# Substitutions in an antibody Fv against human PPT2

The target was human lysosomal thioesterase PPT2.

Target sequence: SYKPVIVVHGLFDSSYSFRHLLEYINETHPGTVVTVLDLFDGRESLRPLWEQVQGFREAVVPIMAKAPQGVHLICYSQGGLVCRALLSVMDDHNVDSFISLSSPQMGQYGDTDYLKWLFPTSMRSNLYRICYSPWGQEFSICNYWHDPHHDDLYLNASSFLALINGERDHPNATVWRKNFLRVGHLVLIGGPDDGVITPWQSSFFGFYDANETVLEMEEQLVYLRDSFGLKTLLARGAIVRCPMAGISHTAWHSNRTLYETCIEPWLS

Starting Fv, numbered sequentially along each chain: VH: QVQLVQSGAEVKKPGSSVKVSCKASGYTFKSYAISWVRQAPGQGLEYLGYIIPILWAATYNEKFKGRVTITADKSTSTAYMELSSLRSEDTAVYYCARADFDEYGAYPMDVWGQGTMVTVSS VL: DVVMTQSPLSLPVTLGQPASISCRSSQSLVFRDGNTYLNWFQQRPGQSPRRLIYKVSDRDSGVPDRFSGSGSGTDFTLKISRVEAEDVGVYYCMQWTHWPVTFGQGTKLEIK

Predicted complex (target, then binder):
Amino acid sequence: SYKPVIVVHGLFDSSYSFRHLLEYINETHPGTVVTVLDLFDGRESLRPLWEQVQGFREAVVPIMAKAPQGVHLICYSQGGLVCRALLSVMDDHNVDSFISLSSPQMGQYGDTDYLKWLFPTSMRSNLYRICYSPWGQEFSICNYWHDPHHDDLYLNASSFLALINGERDHPNATVWRKNFLRVGHLVLIGGPDDGVITPWQSSFFGFYDANETVLEMEEQLVYLRDSFGLKTLLARGAIVRCPMAGISHTAWHSNRTLYETCIEPWLS
Amino acid sequence: QVQLVQSGAEVKKPGSSVKVSCKASGYTFKSYAISWVRQAPGQGLEYLGYIIPILWAATYNEKFKGRVTITADKSTSTAYMELSSLRSEDTAVYYCARADFDEYGAYPMDVWGQGTMVTVSS
Amino acid sequence: DVVMTQSPLSLPVTLGQPASISCRSSQSLVFRDGNTYLNWFQQRPGQSPRRLIYKVSDRDSGVPDRFSGSGSGTDFTLKISRVEAEDVGVYYCMQWTHWPVTFGQGTKLEIK
């Protein structure tokens, strides 16, 4: 029998969005118990990410308890950040595969298809004024906004991303790293035609330097210092990178080729 | 000239709802937060919540969560506050106020609306 | 919730004399960026509140220099060096370092 699968959705999203993914899993892994968590859906996905982590933690505990052999996580977009924080704060998690579907793991900076209508190009250069304030940090989007031109503000004001990345000191950082390292595999999925995650390499722990040149995961300080375990996981052969072109942000969970190539092999 | 103009006074029965509007002019509406604050007669100021229109995001004081809804319409540069299940203790002047920002951050409540008196009586 | 306690609640003052209003918070108002998000507002009779001071000590545009703010951590003070007739009203401190935003009870300044 196959390990249970837990699915965590993204910003402005709900459990219904994953109906095609559920069909694919049923076809290739019949009998797999799949739970798509329907917490913090729609506008509730704007709540602070630590509040979301707490709620999802409460929901996954009974599922993990019923599956002592382990579970898999499939976490989409913003949900990938929720899941990474879950793996850090739970000292008793039993996650084998953590599958990150086009998640802004190193943050978000820039114009997206849906944001271009609402936020003119100059707005990404000004969002730091809102996001790096106590008001802004009450919204999930701002919890992972990462302005490469105001890195000092990011490091000091971020209530979520700078902490789970180990970019700002936290008394629990050593424990969080230990907990995260319990995962069997980290599967990173994303691609250049996503249209929302900016830079798209954030899904692979890449991000902009101050000149907006993308530095890959292995060039990031958090990797080099092994702040939360990326270097250790890579050395173990536990990181899988699965980039795919031609997929827009809303299509990652409804593309059969992506499922077969990047997800299916990790649902043992 | 930066200005917030609120809708007129309302008299409501207990158990009903009220929706107060706050129309902004003289600045780029979507780039500023709008807060809502109330003041019962002869009393101090009480914070209800705010919205950041550019993020499509509202946050509420837990005291009012479940009864208050704050929204914005960027096309008309108008913020709204709706309070449901009205009680006599909700009788107050309701103010909207915006947050300024510059290169050093955001600064709440630099410009206030004129206030909207909401009276709840049977 | 952070409790903001003002003292005194009523402040009769002779014209031309100084006035001082205290505000104490139940928690430190220093945010992790190093800033202290404490503001002072004035509400004249029959009017909307007006921001006087932000970030403890920074005067808003158009606020006379007789108004000054000071303090740190949990203890803050608004001073008026020479009270004028137009200063009559209620003064509020407000913090927004912590959610939710909370106000002091107000200090009513009156001319003797």
């Amino acid at each position: 029998s196959y390990k249970p699968v837990i699915v965590v959705h993204g910003l402005f999203d709900s459990s219904y969005s994953f109906r095609h993914l559920l069909e694919y899993i049923n076809e290739t892994h019949p009998g797999t118990v799949v739970t798509v968590l329907d917490l913090f859906d729609g506008r509730e996905s704007l709540r602070p990410l630590w509040e979301q982590v707490q709620g999802f933690r409460e929901a996954v505990v009974p599922i993990m308890a019923k599956a002592p052999q382990g579970v898999h996580l499939i976490c989409y977009s913003q949900g990938g950040l929720v899941c990474r924080a879950l793996l850090s704060v739970m000292d008793d998690h039993n996650v084998d595969s953590f599958i990150s579907l086009s998640s802004p793991q190193m943050g978000q900076y820039g114009d997206t298809d849906y944001l271009k209508w609402l936020f003119p190009t100059s707005m990404r250069s000004n969002l730091y004024r809102i996001c790096y304030s106590p008001w802004g940090q009450e919204f999930s989007i701002c919890n992972y906004w990462h302005d490469p031109h105001h890195d000092d503000l990011y490091l000091n004001a971020s209530s979520f991303l700078a902490l789970i990345n180990g970019e700002r000191d936290h008394p629990n950082a050593t424990v969080w790293r230990k907990n995260f390292l319990r995962v069997g595999h980290l599967v990173l999925i994303g691609g250049p035609d996503d249209g929302v995650i900016t830079p798209w390499q954030s899904s692979f722990f890449g991000f902009y330097d101050a000149n907006e040149t993308v530095l890959e995961m292995e060039e990031q300080l958090v990797y080099l210092r092994d702040s939360f375990g990326l270097k250790t996981l890579l050395a173990r052969g536990a990181i899988v990178r699965c980039p795919m072109a031609g997929i827009s942000h809303t299509a990652w969970h409804s593309n059969r080729t992506l499922y077969e190539t990047c997800i299916e092999p990790w649902l043992s | 000239q930066v200005q917030l103009v609120q809708s007129g006074a309302e008299v409501k029965k207990p158990g009903s709802s009220v929706k107060v509007s706050c129309k902004a002019s003289g600045y780029t509406f979507k780039s500023y937060a709008i807060s809502w604050v109330r003041q019962a007669p002869g009393q101090g100021l009480e914070y209800l919540g705010y919205i950041i229109p550019i993020l499509w995001a509202a946050t509420y004081n837990e005291k009012f969560k479940g009864r208050v809804t704050i929204t914005a319409d960027k096309s008309t540069s108008t913020a709204y506050m709706e309070l449901s299940s009205l009680r006599s203790e909700d009788t107050a002047v309701y103010y909207c106020a915006r947050a300024d920002f510059d290169e050093y951050g955001a600064y709440p409540m630099d410009v206030w609306g004129q206030g909207t008196m909401v009276t709840v009586s049977s | 919730d952070v409790v903001m306690t003002q003292s005194p609640l009523s402040l009769p003052v002779t014209l031309g004399q100084p006035a001082s209003i205290s505000c104490r918070s139940s928690q430190s108002l220093v945010f992790r960026d190093g800033n202290t998000y404490l503001n002072w507002f004035q509400q004249r009779p029959g009017q909307s509140p007006r921001r006087l001071i932000y970030k403890v000590s920074d005067r808003d545009s158009g606020v006379p220099d007789r108004f000054s703010g000071s303090g740190s951590g949990t203890d803050f003070t608004l001073k008026i060096s020479r009270v004028e007739a137009e200063d009559v009203g209620v003064y509020y401190c407000m913090q927004w370092t912590h959610w939710p935003v909370t106000f002091g009870q107000g200090t009513k300044l009156e001319i003797k």

All structures and binding outcomes here are predictions from a modeled interface, not measurements.

## 1. Heavy-chain T59->S

Heavy-chain T59->S left predicted binding flat against the parent sequence, at this point the starting Fv. This CDR-H2 substitution removed a methyl group and kept a short, hydroxyl-bearing side chain. Neither version could be placed reliably on PPT2, so there were no trustworthy contacts to compare. Threonine stayed.

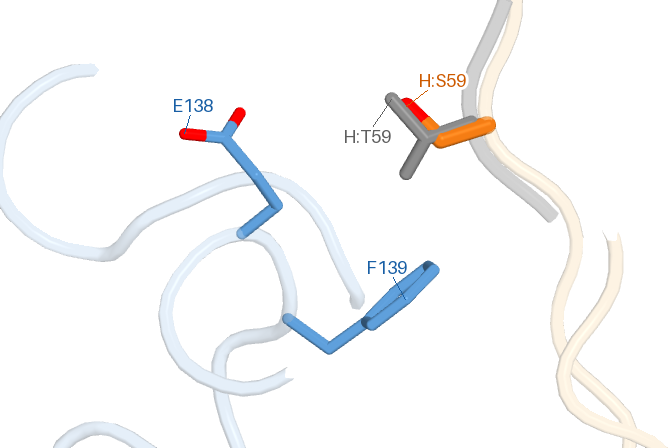
Heavy-chain T59->S near target E138 and F139, with the old side chain in gray, the new one in orange and target residues in blue. In every panel, a dashed line is a polar contact in that particular model; the text goes by what most predictions agree on, which may be fewer bonds.

## 2. Light-chain W96->V

According to the structural model, light-chain W96->V decreased binding to the target. A large aromatic side chain in CDR-L3 became a small, beta-branched one. The Fv's placement was uncertain both before and after, so contacts could not explain the drop. The variant was discarded.

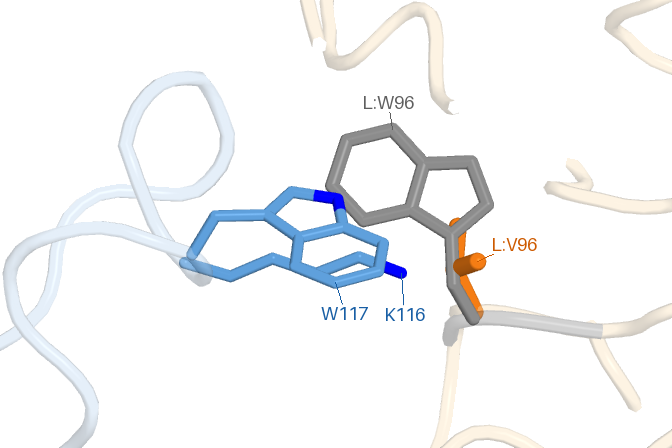
Light-chain W96->V with target K116 and W117, the old binder superimposed on the new pose.

## 3. Heavy-chain T59->N

When heavy-chain T59->N was introduced into the parent sequence, predicted binding improved greatly. With threonine the Fv had no well-defined position, whereas asparagine hydrogen-bonded to target R47 and rested against target F139.

Asparagine carries its polar atoms farther from the backbone than threonine or serine does, and its carbonyl is a good acceptor for arginine. That extra reach probably helped CDR-H2 settle on this surface. The variant became the parent sequence.

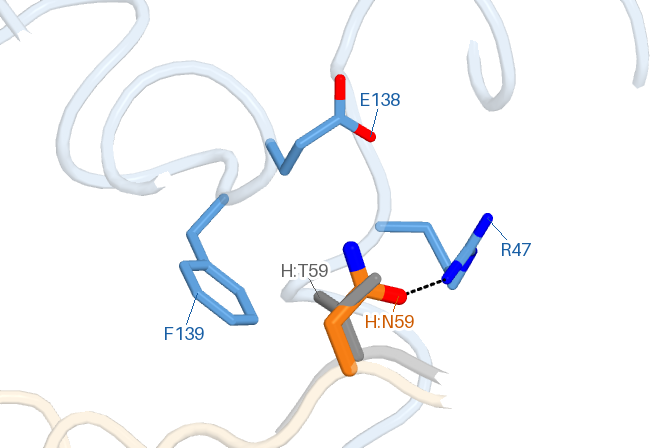
Heavy-chain T59->N beside target R47, E138 and F139.

## 4. Heavy-chain N59->L

In the heavy-chain N59->L variant, modeled binding was about as strong as in the parent sequence. Leucine gave up the hydrogen bond to target R47 but lay against target E138 and F139. Nearby, heavy-chain I54, L55 and W56 picked up target L118, F119 and L115, respectively, while the backbone of heavy-chain W56 lost its hydrogen bond to target R43.

Added nonpolar contact may have offset the lost hydrogen bonds. Leucine and asparagine have similar length and branching, which suggested that shape mattered more than polarity here. Asparagine was retained.

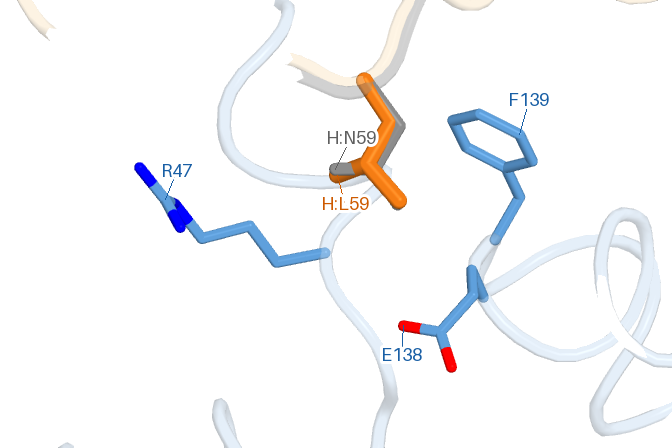
Heavy-chain N59->L beside target R47, E138 and F139.

## 5. Heavy-chain A106->S + light-chain F31->W

Compared with the parent sequence, the binder carrying heavy-chain A106->S + light-chain F31->W showed a gain in predicted affinity. In CDR-L1, phenylalanine had covered target S133 and P134. The larger tryptophan kept both and extended to target Y132, Q137 and A157. In CDR-H3, alanine had only grazed target S133, and serine made no consistent contact.

The broad indole ring was the likelier contributor, although neither substitution was tested alone. Both were carried forward.

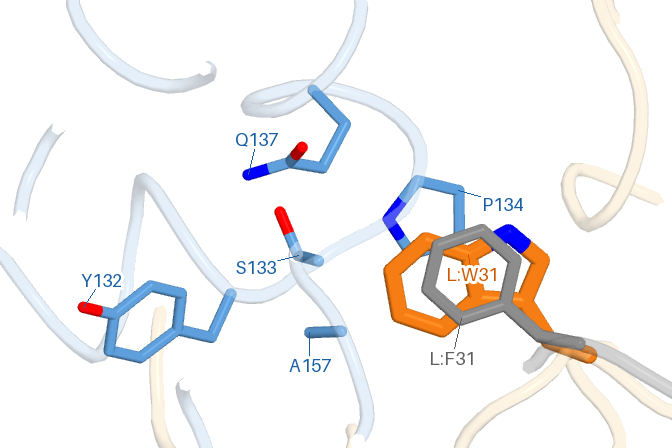
Light-chain F31->W with target Y132, S133, P134, Q137 and A157.

## 6. Heavy-chain A57->Y

With heavy-chain A57->Y on the binder, computed binding stayed level with the parent sequence. This CDR-H2 alanine had touched only target F139. Tyrosine also reached target L46 and R47, hydrogen-bonding to the latter, and other heavy-chain residues gained contacts with target F119, P120 and F139.

However, heavy-chain Y50 lost its hydrogen bond to the target W135 backbone, and heavy-chain A33 and I52 came away from target W135 and I130, respectively. The larger ring apparently traded existing contacts for new ones. Alanine stayed.

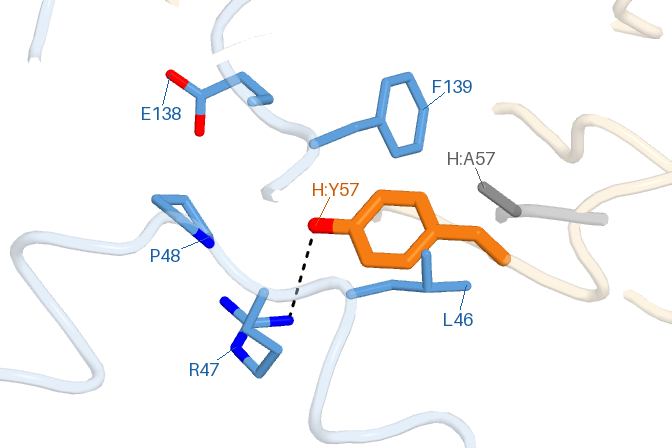
Heavy-chain A57->Y among target L46, R47, P48, E138 and F139.

## 7. Light-chain W96->S

The model predicted that light-chain W96->S increased binding to the target. Tryptophan had lain against target P134 and W135, and serine touched only W135. Meanwhile, heavy-chain I52 gained contact with target W135 and heavy-chain F101 with target S133, although heavy-chain W56 lost target W117.

Removing bulk may have let the heavy chain close around target W135. Size alone was an incomplete explanation, since valine had fared worse than tryptophan, albeit in an earlier parent sequence. Serine's polarity or lack of branching might also have mattered. The substitution was kept.

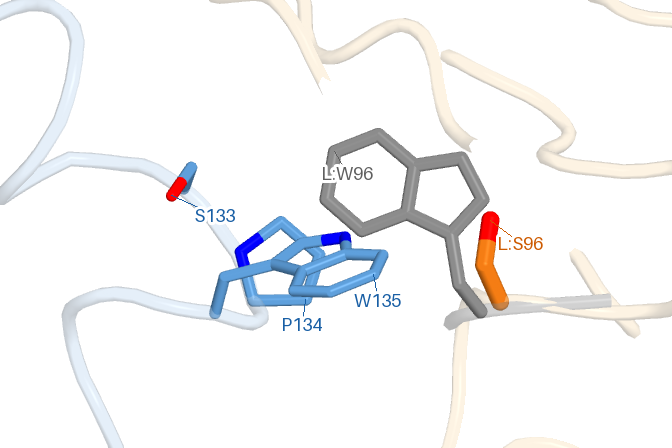
Light-chain W96->S next to target S133, P134 and W135.

## 8. Heavy-chain A99->L + F101->I

Introducing heavy-chain A99->L + F101->I into the parent sequence left predicted binding essentially unchanged. Both positions lie in CDR-H3. Leucine contacted target W135, as alanine had. Isoleucine kept target I130 and W135 but lost R129 and S133, which the phenyl ring had reached.

Elsewhere, heavy-chain I54 and L55 gained target I130, and heavy-chain E62 formed a salt bridge with target R47. Heavy-chain A33 lost target W135, and heavy-chain N59 lost a hydrogen bond to target E138. The gains and losses seemed to cancel, and neither substitution was kept.

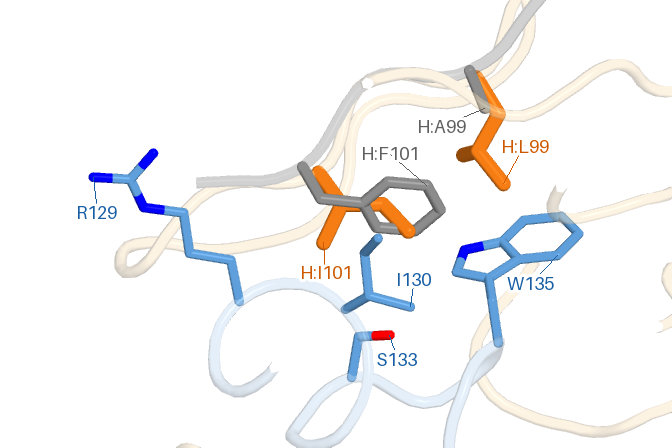
Heavy-chain A99->L + F101->I with target R129, I130, S133 and W135.

## 9. Heavy-chain A99->I + S106->N

The heavy-chain A99->I + S106->N variant was predicted to bind about as tightly as the parent sequence. Isoleucine preserved alanine's contact with target W135. Serine had only brushed target S133, P134 and W135, whereas the longer asparagine pressed against S133 and W135 and hydrogen-bonded to the latter.

Heavy-chain W56 regained target W117, but heavy-chain A33 lost target W135 and light-chain R32 lost its packing against target A157. Those losses may have absorbed any benefit from the new hydrogen bond. The parent sequence stood.

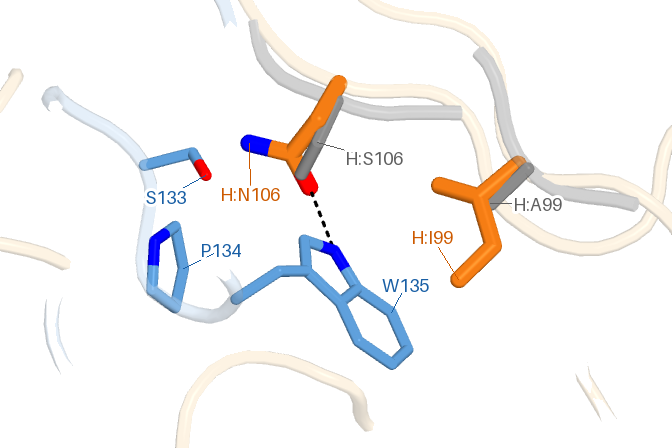
Heavy-chain A99->I + S106->N around target S133, P134 and W135.

## 10. Heavy-chain I54->Y + A57->W

Relative to the parent sequence, the binder carrying heavy-chain I54->Y + A57->W showed a large loss of predicted affinity. Isoleucine had sat against target M123 and L127, while tyrosine met target W117 instead. Tryptophan kept alanine's contact with target F139 and added L46, R47 and E138.

The Fv shifted on the target. Despite some new contacts, heavy-chain Y50 lost both target F139 and its hydrogen bond to the target W135 backbone, and heavy-chain I52 lost target I130. The bulky rings together probably levered CDR-H2 out of place, though their separate effects were unknown. Both were rejected.

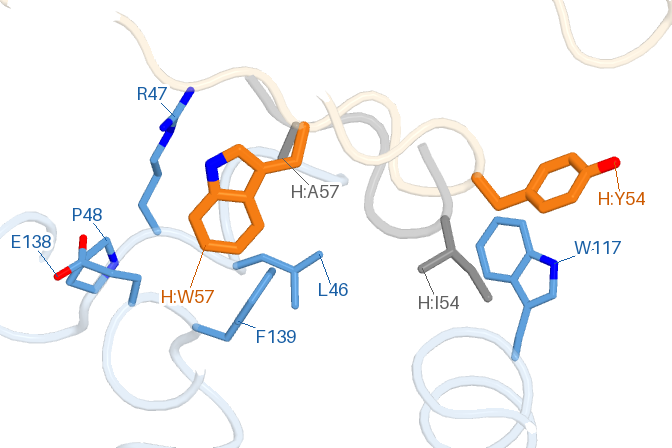
Heavy-chain I54->Y + A57->W with target L46, R47, P48, W117, E138 and F139, the old binder superimposed on the new pose.

## 11. Heavy-chain K30->S + A99->V

Heavy-chain K30->S + A99->V raised computed binding above that of the parent sequence. In CDR-H1, lysine had made no lasting contact, whereas serine sat against target F119. Valine kept alanine's contact with target W135, and heavy-chain S106 gained a hydrogen bond to that residue as heavy-chain A33 lost touch with it.

A short, neutral side chain may have suited target F119 better than a flexible, charged one, and valine may have adjusted the fit around target W135. The pairing left the credit unresolved. Both entered the parent sequence.

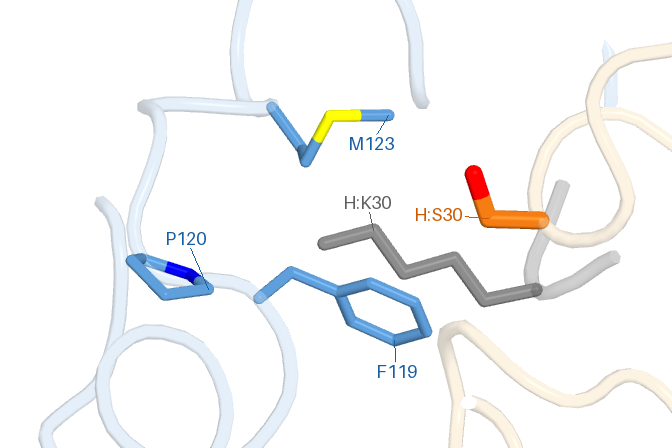
Heavy-chain K30->S near target F119, P120 and M123.

## 12. Light-chain W31->D + S96->I

According to the model, light-chain W31->D + S96->I sharply decreased binding. Tryptophan had spanned target Y132, S133, P134, Q137 and A157, and serine had touched target W135. After the substitutions, the Fv could no longer be positioned with any certainty.

Aspartate offers little packing surface and is costly to bury, while isoleucine is beta-branched like the valine tried earlier at light-chain position 96. Either or both could have been responsible. The variant was dropped.

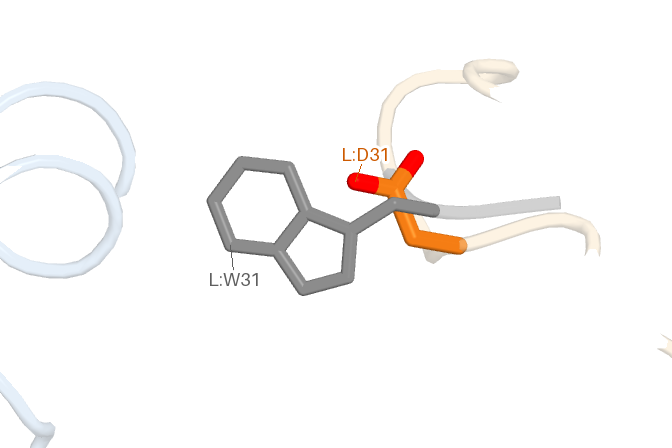
Light-chain W31->D, with the old binder superimposed on the new pose and no target residue near enough to draw.

## 13. Heavy-chain L55->F + W56->R

When heavy-chain L55->F + W56->R was introduced into CDR-H2, modeled binding was essentially unchanged. Phenylalanine kept leucine's contacts with target L127 and C142 and added F119, I130 and C131. Arginine lay against target W117, where tryptophan had met L118. The hydrogen bond to target R43 survived, plausibly because it came from the binder's backbone.

Heavy-chain I52, I54 and K74 lost packing against target W135, F119 and L118, respectively, which may have balanced the additions. The parent sequence was retained.

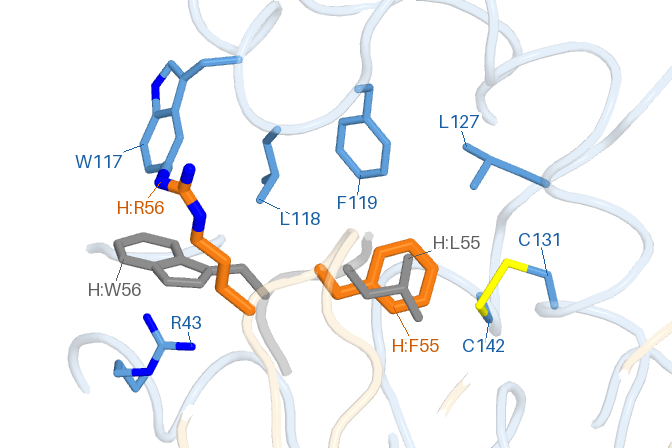
Heavy-chain L55->F + W56->R among target R43, W117, L118, F119, L127, C131 and C142.

## 14. Heavy-chain L55->V

In the heavy-chain L55->V variant, predicted binding was slightly weaker than in the parent sequence. Valine still touched target L127 but no longer reached C142. Heavy-chain I54 lost target L127, heavy-chain K74 lost target F119, and the heavy-chain W56 backbone lost its hydrogen bond to target R43.

Both leucine and phenylalanine had bridged target L127 and C142, so valine was probably a little too short. Leucine stayed.

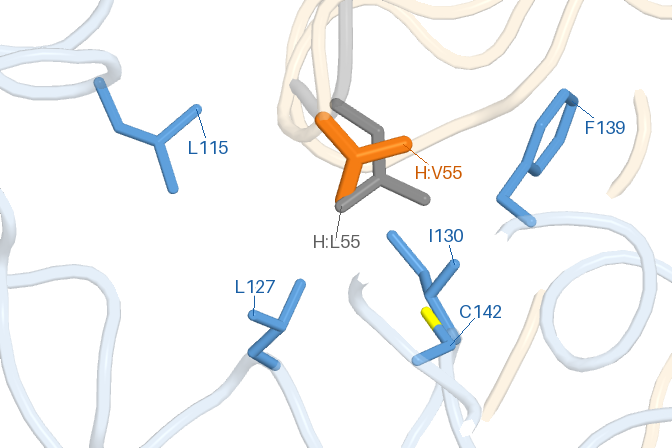
Heavy-chain L55->V with target L115, L127, I130, F139 and C142.

## The final design and what the predictions favored

Variant 11 was the best overall, with far stronger predicted binding than the starting Fv. It carried heavy-chain K30->S + T59->N + A99->V + A106->S and light-chain F31->W + W96->S.

Final sequence: VH: QVQLVQSGAEVKKPGSSVKVSCKASGYTFSSYAISWVRQAPGQGLEYLGYIIPILWAANYNEKFKGRVTITADKSTSTAYMELSSLRSEDTAVYYCARVDFDEYGSYPMDVWGQGTMVTVSS VL: DVVMTQSPLSLPVTLGQPASISCRSSQSLVWRDGNTYLNWFQQRPGQSPRRLIYKVSDRDSGVPDRFSGSGSGTDFTLKISRVEAEDVGVYYCMQSTHWPVTFGQGTKLEIK

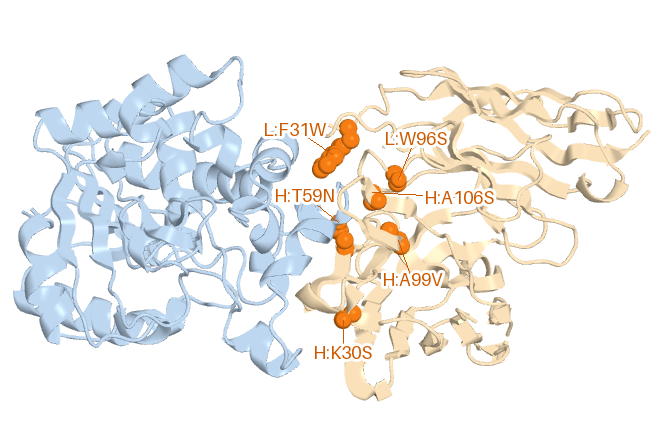
The whole final complex, with PPT2 in pale blue, the Fv in pale orange and side chains that differ from the start as orange spheres.

The predictions favored a binder that enclosed target W135. Heavy-chain Y47, Y50, I52, V99, F101 and P108 and light-chain S96 and V101 formed a largely nonpolar lining, with hydrogen bonds from heavy-chain Y50 and S106. Small, polar serine was preferred at light-chain 96, while every aliphatic residue tried at heavy-chain 99 kept its contact.

Around that center, the favored design had a broad aromatic at light-chain 31 over target Y132 to P134, and a small, neutral residue at heavy-chain 30 beside target F119, though both arrived in paired substitutions. Heavy-chain 59 did best with the reach of asparagine or leucine toward target F139. Hydrophobic residues at heavy-chain 54 and 55 covered target M123, L127 and C142, with leucine slightly preferred over valine at 55.

The predictions argued against large aromatics at heavy-chain 54 and 57 together, beta-branched residues at light-chain 96, and especially aspartate at light-chain 31 combined with isoleucine at 96. Extra contacts from a larger side chain generally brought no predicted gain when existing ones around target W135 were lost in exchange.